# Reading a nanobody interface with L-rhamnose mutarotase

The target, L-rhamnose mutarotase from Clostridia: MERVAFRLKLRPGKKEEYKKMHDEIWPEMLAVLAEAKISNYTIWCSGDDLFGYYEVPDRNHSNRVLASSPVIARWNEVMANIYYPDIDPETGTVREMELMFKYNLTE

The starting nanobody: QVQLQESGGGLVQPGGSLRLSCAASGFTFSLYIMGWFRQAPGKEREFVAASVSSVRYTNYADSVKGRFTISTDNAKNTVYLQMNSLNSGDTAVYYCAAQSILVGVPLSEELANYWGQGTQVTVSS

This is the structural model for those sequences.
Amino acid sequence: MERVAFRLKLRPGKKEEYKKMHDEIWPEMLAVLAEAKISNYTIWCSGDDLFGYYEVPDRNHSNRVLASSPVIARWNEVMANIYYPDIDPETGTVREMELMFKYNLTE
Amino acid sequence: QVQLQESGGGLVQPGGSLRLSCAASGFTFSLYIMGWFRQAPGKEREFVAASVSSVRYTNYADSVKGRFTISTDNAKNTVYLQMNSLNSGDTAVYYCAAQSILVGVPLSEELANYWGQGTQVTVSS
């Protein structure tokens, strides 16, 4: 099981809109997450900072599903006015966080 | 309606220079890693260079480091490849590509969302 933690930034004043978009998430978005075999996906907010966590059996598979999905592409375009990625200048991609501790996880 | 349009290819002498352009439309430019791949006759398509318009991220294939420079003009949604000190090994069709920065991995042929049609670069005396 691979574990992914990442950071995003809310645009100013967009927290409630961000929450609403996820409370009313498109059914086809849920289908893409299932196809990618993403589980235990949570997103947390503090101020304008967003922190996401999810689990996948095979990150190469999940990356292929997400990259090829027109549903994901549409979602990202809609969400561009609500948040922006916290870009890691060393990798040019969304900033991921290092796992520092785990307890009682099946592996 | 997503379009990546390459231009600037052509015939050039060894040691010469060319500048390729890729105009992008139909997507939010800042959400993508922009980059270049190339395919020589009878070879697999290979990575050349990548950049992200919102940060100072660039990455280059070893074979082009020091000779090629990737850059972007965010106002024009355009990515450039400045190619200097060209040699016969640089002869190829050059393709512009875009990959979501949200995928969390560097630009790759497998994960790129969008591709241009390619522009031919030929280095011969």
């Amino acid at each position: 099981m691979e574990r992914v933690a990442f950071r995003l930034k809310l645009r100013p004043g967009k927290k409630e809109e961000y929450k609403k978009m996820h409370d009313e998430i498109w059914p086809e978005m849920l289908a893409v997450l299932a196809e990618a075999k993403i589980s235990n996906y949570t997103i947390w907010c503090s101020g304008d900072d967003l922190f996401g966590y999810y689990e996948v059996p095979d990150r190469n598979h999940s990356n292929r599903v997400l990259a090829s999905s027109p549903v994901i592409a549409r979602w990202n375009e809609v969400m561009a006015n609500i948040y922006y990625p916290d870009i890691d200048p060393e990798t040019g991609t969304v900033r991921e966080m290092e796992l520092m501790f785990k307890y009682n996880l099946t592996e | 309606q997503v379009q990546l349009q390459e231009s600037g290819g052509g015939l050039v002498q060894p040691g010469g220079s060319l500048r390729l352009s890729c105009a992008a439309s139909g997507f939010t430019f800042s959400l993508y890693i922009m980059g270049w791949f190339r395919q020589a006759p009878g070879k697999e398509r290979e990575f050349v260079a990548a950049s992200v318009s919102s940060v100072r991220y660039t990455n280059y294939a070893d074979s082009v480091k020091g000779r090629f420079t990737i850059s972007t003009d965010n106002a024009k949604n355009t990515v450039y490849l400045q190619m200097n000190s060209l040699n016969s090994g640089d002869t190829a069709v050059y393709y512009c590509a875009a990959q979501s920065i949200l995928v969390g991995v560097p630009l790759s042929e497998e994960l790129a969302n969008y591709w241009g049609q390619g522009t031919q670069v030929t280095v011969s005396s």

The site on the target combined a helical region, from Arg59 to Ala80, with a long loop from Tyr83 to Glu96 and strand residues including Phe6 and Tyr54. The nanobody's CDR1 loop lay by target Asn76 and Glu77, CDR2 met the long loop, and CDR3 spanned both regions. Numbering is sequential along each chain and follows no antibody scheme.

All structures and binding effects described here were predicted by computer, and none was measured. Each step applied swaps to the parent sequence, meaning the best design so far, and was judged against it.

## CDR3 and its flanking loops

The first step swapped binder Val103 to Tyr and Leu111 to Ser, and it underperformed in silico. Both original side chains had rested against target Asn63 and Ala67, with Leu111 also reaching Arg64. The variant could not be placed reliably, so crowding by tyrosine and loss of leucine's nonpolar surface remained guesses.

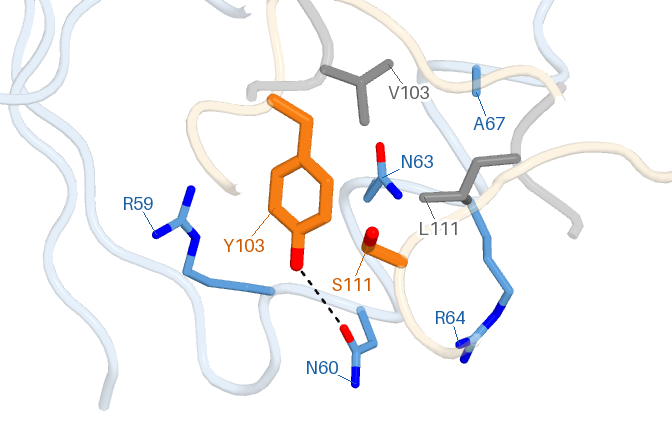
Val103 to Tyr and Leu111 to Ser near target Asn63, Arg64 and Ala67, with old side chains gray, new ones orange and target residues blue. The close-ups each come from a single predicted structure, whose polar contacts are dashed; the discussion ignores those that don't recur across predictions.

Swapping binder Tyr57 to Phe and Glu110 to Gln left predicted performance about level, and neither was kept. Phenylalanine covered target Glu90, Thr91 and Gly92 as tyrosine had, suggesting that the hydroxyl mattered little. Glutamine gave up the salt bridge to target Arg64, and binder Ile101 lost its backbone hydrogen bond with target Val94, though new packing elsewhere may have compensated.

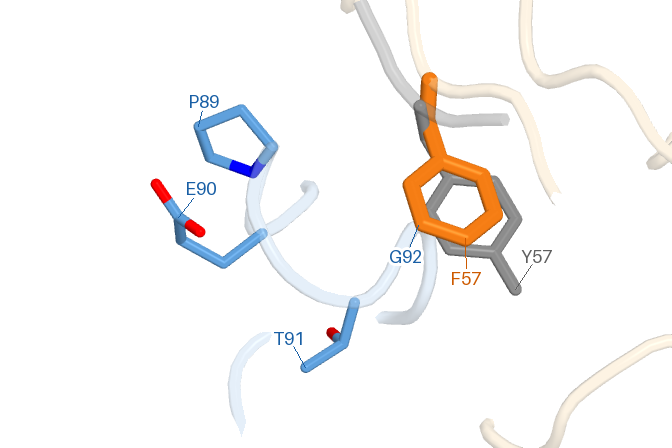
Tyr57 to Phe beside target Pro89 through Gly92.

With Phe27 to Tyr and Ile101 to Ala, the binder underperformed the parent sequence and gave no trustworthy pose. Phe27 had only grazed target Glu77, whereas Ile101 had leaned on target Pro85 and Ile87. Shortening that hydrophobic side chain was the likelier cause, although the swaps were not separated.

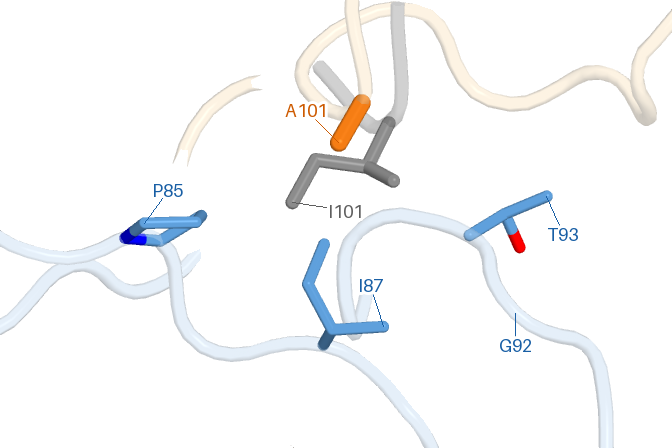
Ile101 to Ala near target Pro85 and Ile87.

Next came binder Val52 to Asn, Gly104 to Arg, Glu110 to Asp and Tyr114 to Gly, which together underperformed in silico. Asn52 hydrogen-bonded to the backbone of target Gly92, Arg104 reached target Phe6, Tyr54, Val94 and Glu96, and Asp110 kept the salt bridge. However, binder Leu31 and Leu102 both left target Pro85, and position 114 lost its faint contact with target Ala73. Those losses may have outweighed the gains.

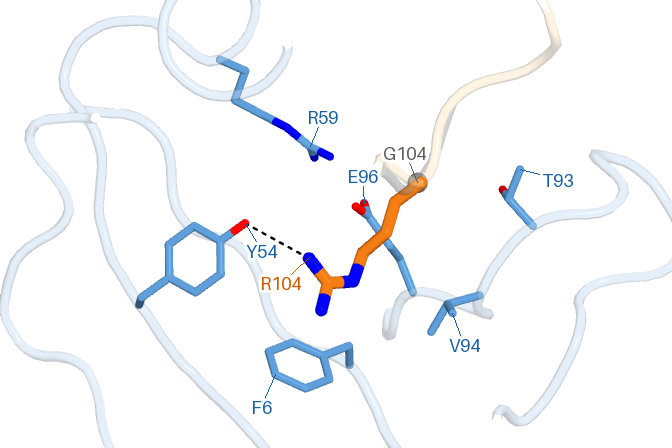
Gly104 to Arg among target Phe6, Tyr54, Val94 and Glu96.

## The turn around target Pro70

The single swap of binder Asn113 to Phe outperformed the parent sequence by a wide margin in silico and was carried forward. Asparagine had hydrogen-bonded to the backbone of target Ala67. Phenylalanine instead lay across target Ser68, Ser69, Pro70 and Ala73, while binder Val55 picked up target Pro89. Proline and its small neighbours probably offered a surface where burying a ring was worth more than a hydrogen bond that water could also supply.

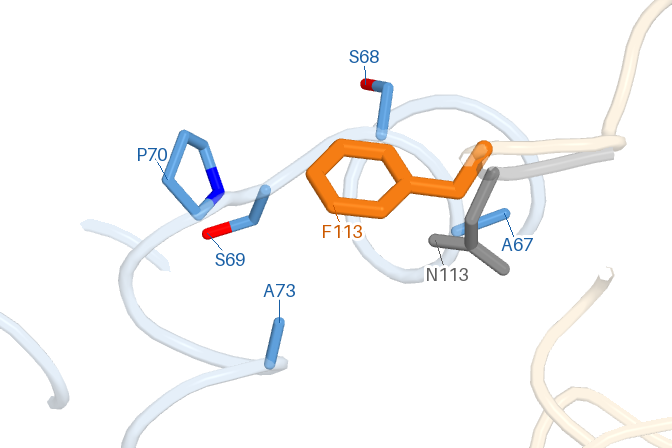
Asn113 to Phe beside target Ala67 through Pro70 and Ala73.

## Around target Pro85 and Ile87

Binder Leu31 to Val, paired with Val105 to Ala, underperformed. The shorter Val31 touched target Ala80 in place of Asn76 and Pro85, while position 105 stayed marginal. Binder Leu102 also lost target Pro85, and the backbone bond to target Val94 disappeared, suggesting a looser fit along the loop.

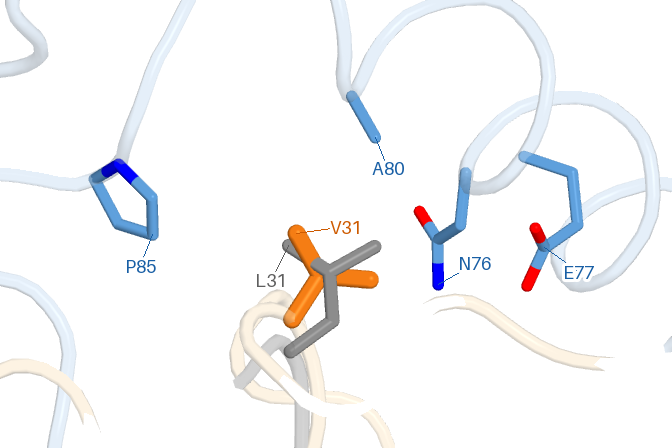
Leu31 to Val near target Asn76, Ala80 and Pro85.

On its own, binder Val52 to Thr underperformed in silico. Valine had contacted target Ile87 and Gly92, but threonine retained only Gly92, and binder Val55 slipped off target Ile87 and Pro89. Replacing a methyl with a hydroxyl apparently disturbed this nonpolar cluster in this parent sequence.

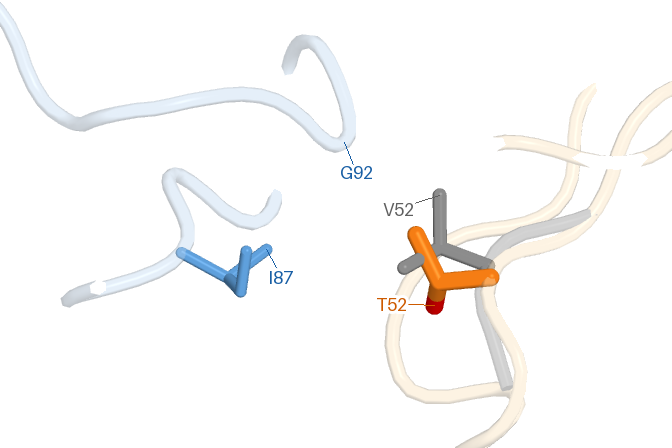
Val52 to Thr beside target Ile87 and Gly92.

A step combining binder Ile101 to Gly, Leu102 to Lys, Glu110 to Ala and Leu111 to Asp underperformed badly. No dependable complex emerged. The old residues had engaged target Pro85, Ile87 and Asn76 as well as the helix around Arg64. Removing side chains and putting charges where leucines had packed plausibly undermined both areas.

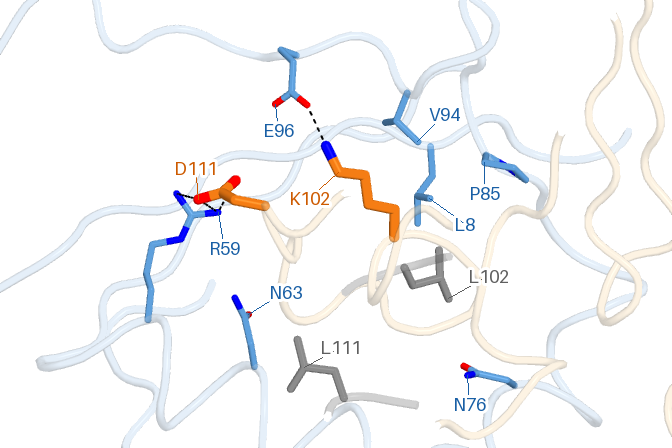
Leu102 to Lys and Leu111 to Asp, with target Asn63, Asn76, Pro85 and Val94.

Changing binder Thr28 to Ile, Leu31 to Phe, Tyr57 to Val and Tyr114 to Leu also underperformed heavily. Phe31 spread over target Asn76, Ala80, Tyr83 and Pro85, but Ile28 lost threonine's hydrogen bonds to target Glu77. Val57 met target Pro89 instead of Glu90 through Gly92, and Leu114 found no lasting partner. The lost polar bonds and aromatic cover were both plausible causes.

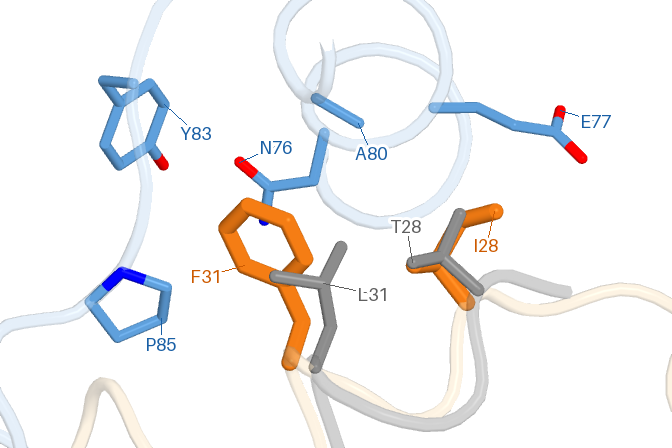
Leu31 to Phe and Thr28 to Ile near target Glu77, Ala80, Tyr83 and Pro85.

## The target's strands and long loop

Binder Leu102 to Tyr with Gly104 to Arg outperformed in silico, and both entered the parent sequence. Tyrosine kept leucine's contacts with target Asn76 and Pro85 and added Tyr83 and Val94. Where glycine had scarcely reached the target, arginine lay against Phe6 and Val94, hydrogen-bonded to Tyr54 and formed a salt bridge with Glu96. Both larger side chains seemed to fill available space, but neither earned sole credit, and Arg104 had already appeared in an underperforming combination.

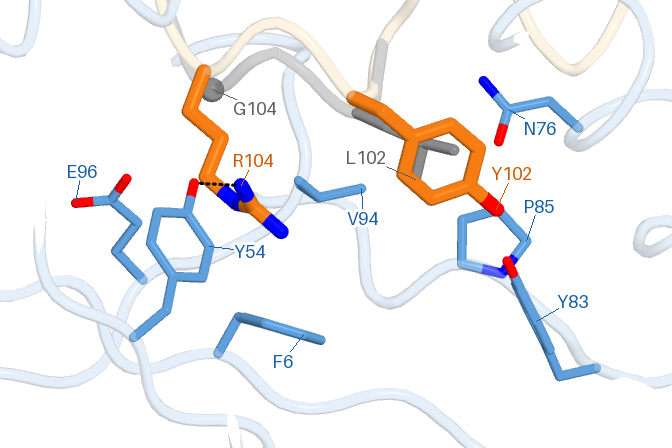
Leu102 to Tyr and Gly104 to Arg among target Tyr54, Tyr83, Val94 and Glu96.

Binder Ser54 to Ala roughly matched the parent sequence and was not retained. Either residue merely brushed target Ile87, consistent with a peripheral position.

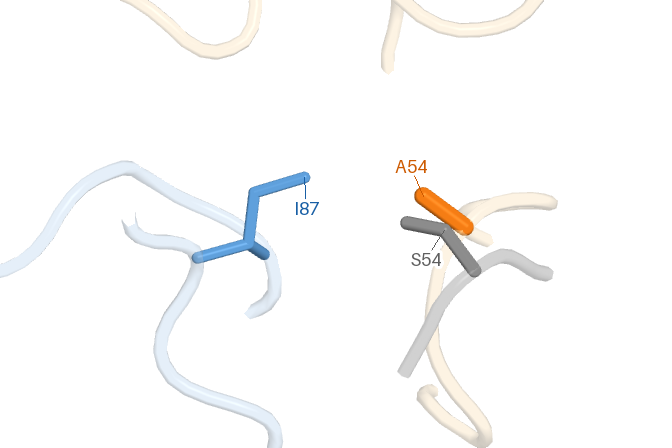
Ser54 to Ala near target Ile87.

Trimming binder Ile101 to Val also made little predicted difference, so the parent sequence stood. Valine lost packing against target Val94 but preserved the backbone bond to it, along with contacts to target Pro85 and Ile87. A smaller branched hydrophobe appeared sufficient.

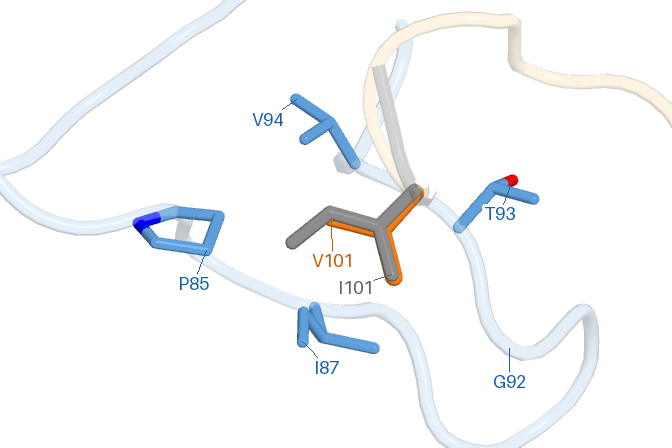
Ile101 to Val beside target Pro85, Ile87 and Val94.

## CDR2 and the helix around target Asn63

Together, binder Val52 to Thr, Arg56 to Asp, Ile101 to Val and Val103 to Leu outperformed in silico, and all were kept. Leu103 retained target Asn63 and Ala67, added Leu66, and made a backbone hydrogen bond to Asn63. Thr52 now hydrogen-bonded to the backbone of target Gly92, and Asp56 skimmed target Pro89, whereas arginine had lacked a stable contact. Since Thr52 alone had underperformed and Val101 had been neutral, Leu103 was an attractive explanation, but it was never tested alone.

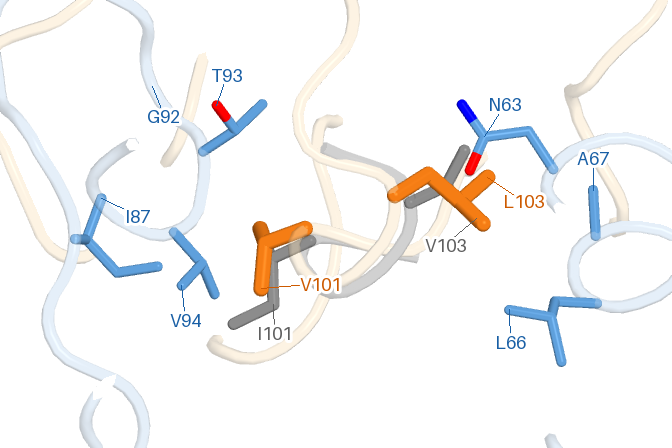
Ile101 to Val and Val103 to Leu, with target Asn63, Leu66, Ala67 and Ile87.

With Val55 to Phe and Glu110 to Asp, the binder underperformed by a large margin. Phe55 lost valine's hold on target Ile87 and Pro89, the shorter Asp110 hardly reached target Arg64, and binder Thr52 lost its hydrogen bond. Losing the salt bridge had been tolerated earlier, which cast suspicion on the bulky ring.

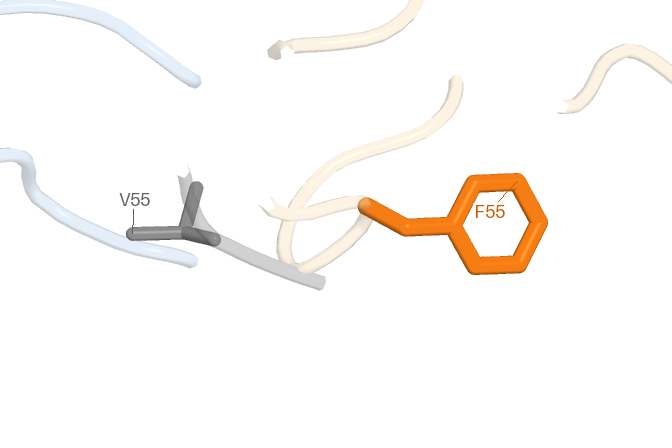
Val55 to Phe, with the old binder laid onto the new pose and no target residue near enough to draw.

Binder Leu103 to Phe underperformed in silico. The ring still touched target Leu66 and Ala67 but surrendered both packing and hydrogen bonding with Asn63. Like the earlier tyrosine variant, this suggested that the position suited aliphatic side chains better than aromatic ones.

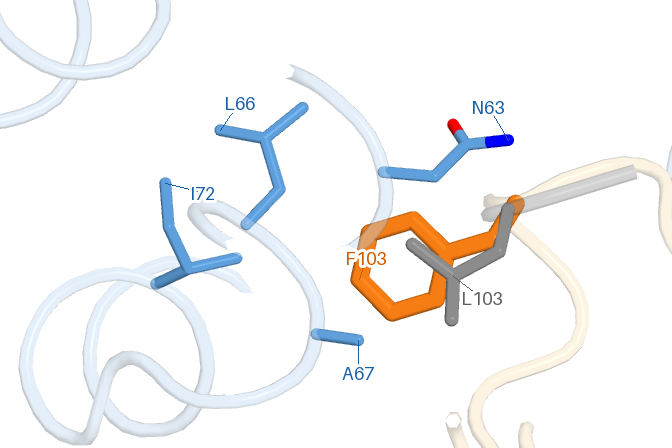
Leu103 to Phe near target Asn63, Leu66, Ala67 and Ile72.

## CDR1 and target Glu77

Swapping binder Phe27 to Arg underperformed the parent sequence. Phenylalanine had made only glancing contact with target Glu77, and arginine made no consistent contact. Neighbouring binder Thr28 lost its hydrogen bonds to Glu77, although binder Gln1 gained one. The ring may therefore have helped hold CDR1 in shape.

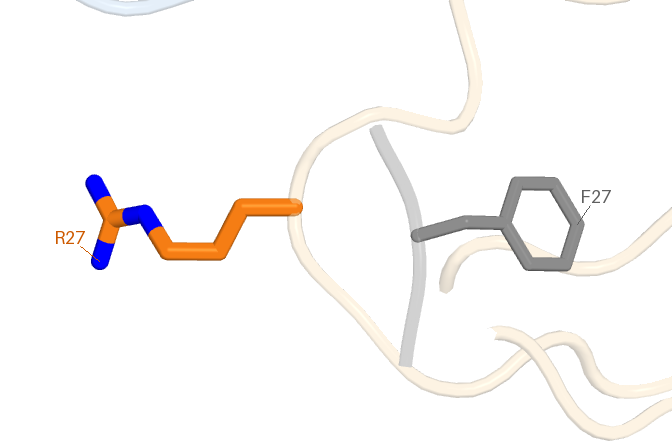
Phe27 to Arg, with the old binder overlaid on the new pose and no target residue within drawing range.

## The whole interface

The best design carried Val52 to Thr, Arg56 to Asp, Ile101 to Val, Leu102 to Tyr, Val103 to Leu, Gly104 to Arg and Asn113 to Phe. It far outperformed the starting nanobody in silico, with a confidently modelled interface.

Its sequence: QVQLQESGGGLVQPGGSLRLSCAASGFTFSLYIMGWFRQAPGKEREFVAASTSSVDYTNYADSVKGRFTISTDNAKNTVYLQMNSLNSGDTAVYYCAAQSVYLRVPLSEELAFYWGQGTQVTVSS

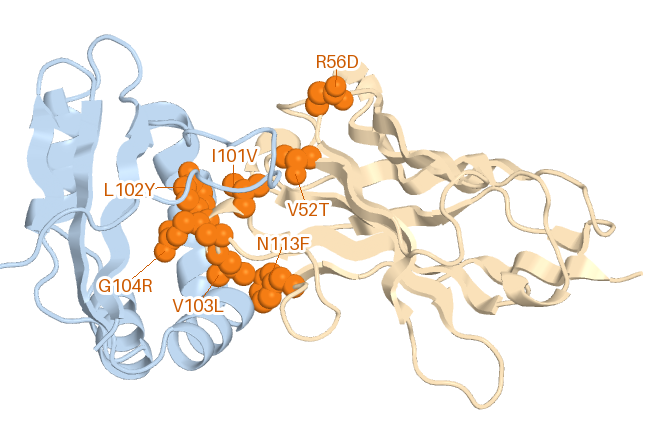
The whole final complex, with the target pale blue, the binder pale orange and side chains that differ from the start as orange spheres.

The predictions most clearly favored an aromatic ring at binder position 113, against the target's Pro70 turn. Elsewhere in CDR3 they favored a branched hydrophobe at 101 for target Pro85 and Ile87. With support only from combined swaps, they also favored tyrosine at 102 by target Tyr83, leucine at 103 by target Leu66, and arginine at 104 toward target Tyr54 and Glu96.

Around that core, the favored binder kept Thr28 for hydrogen bonding to target Glu77, leucines at 31 and 111, a compact Val55 and a ring at 57, while the Glu110 salt bridge appeared dispensable. The predictions disfavored an aromatic residue at binder position 103 and arginine at 27, as well as combinations that enlarged 55, cut 101 below the size of valine, or placed charges at 102 and 111.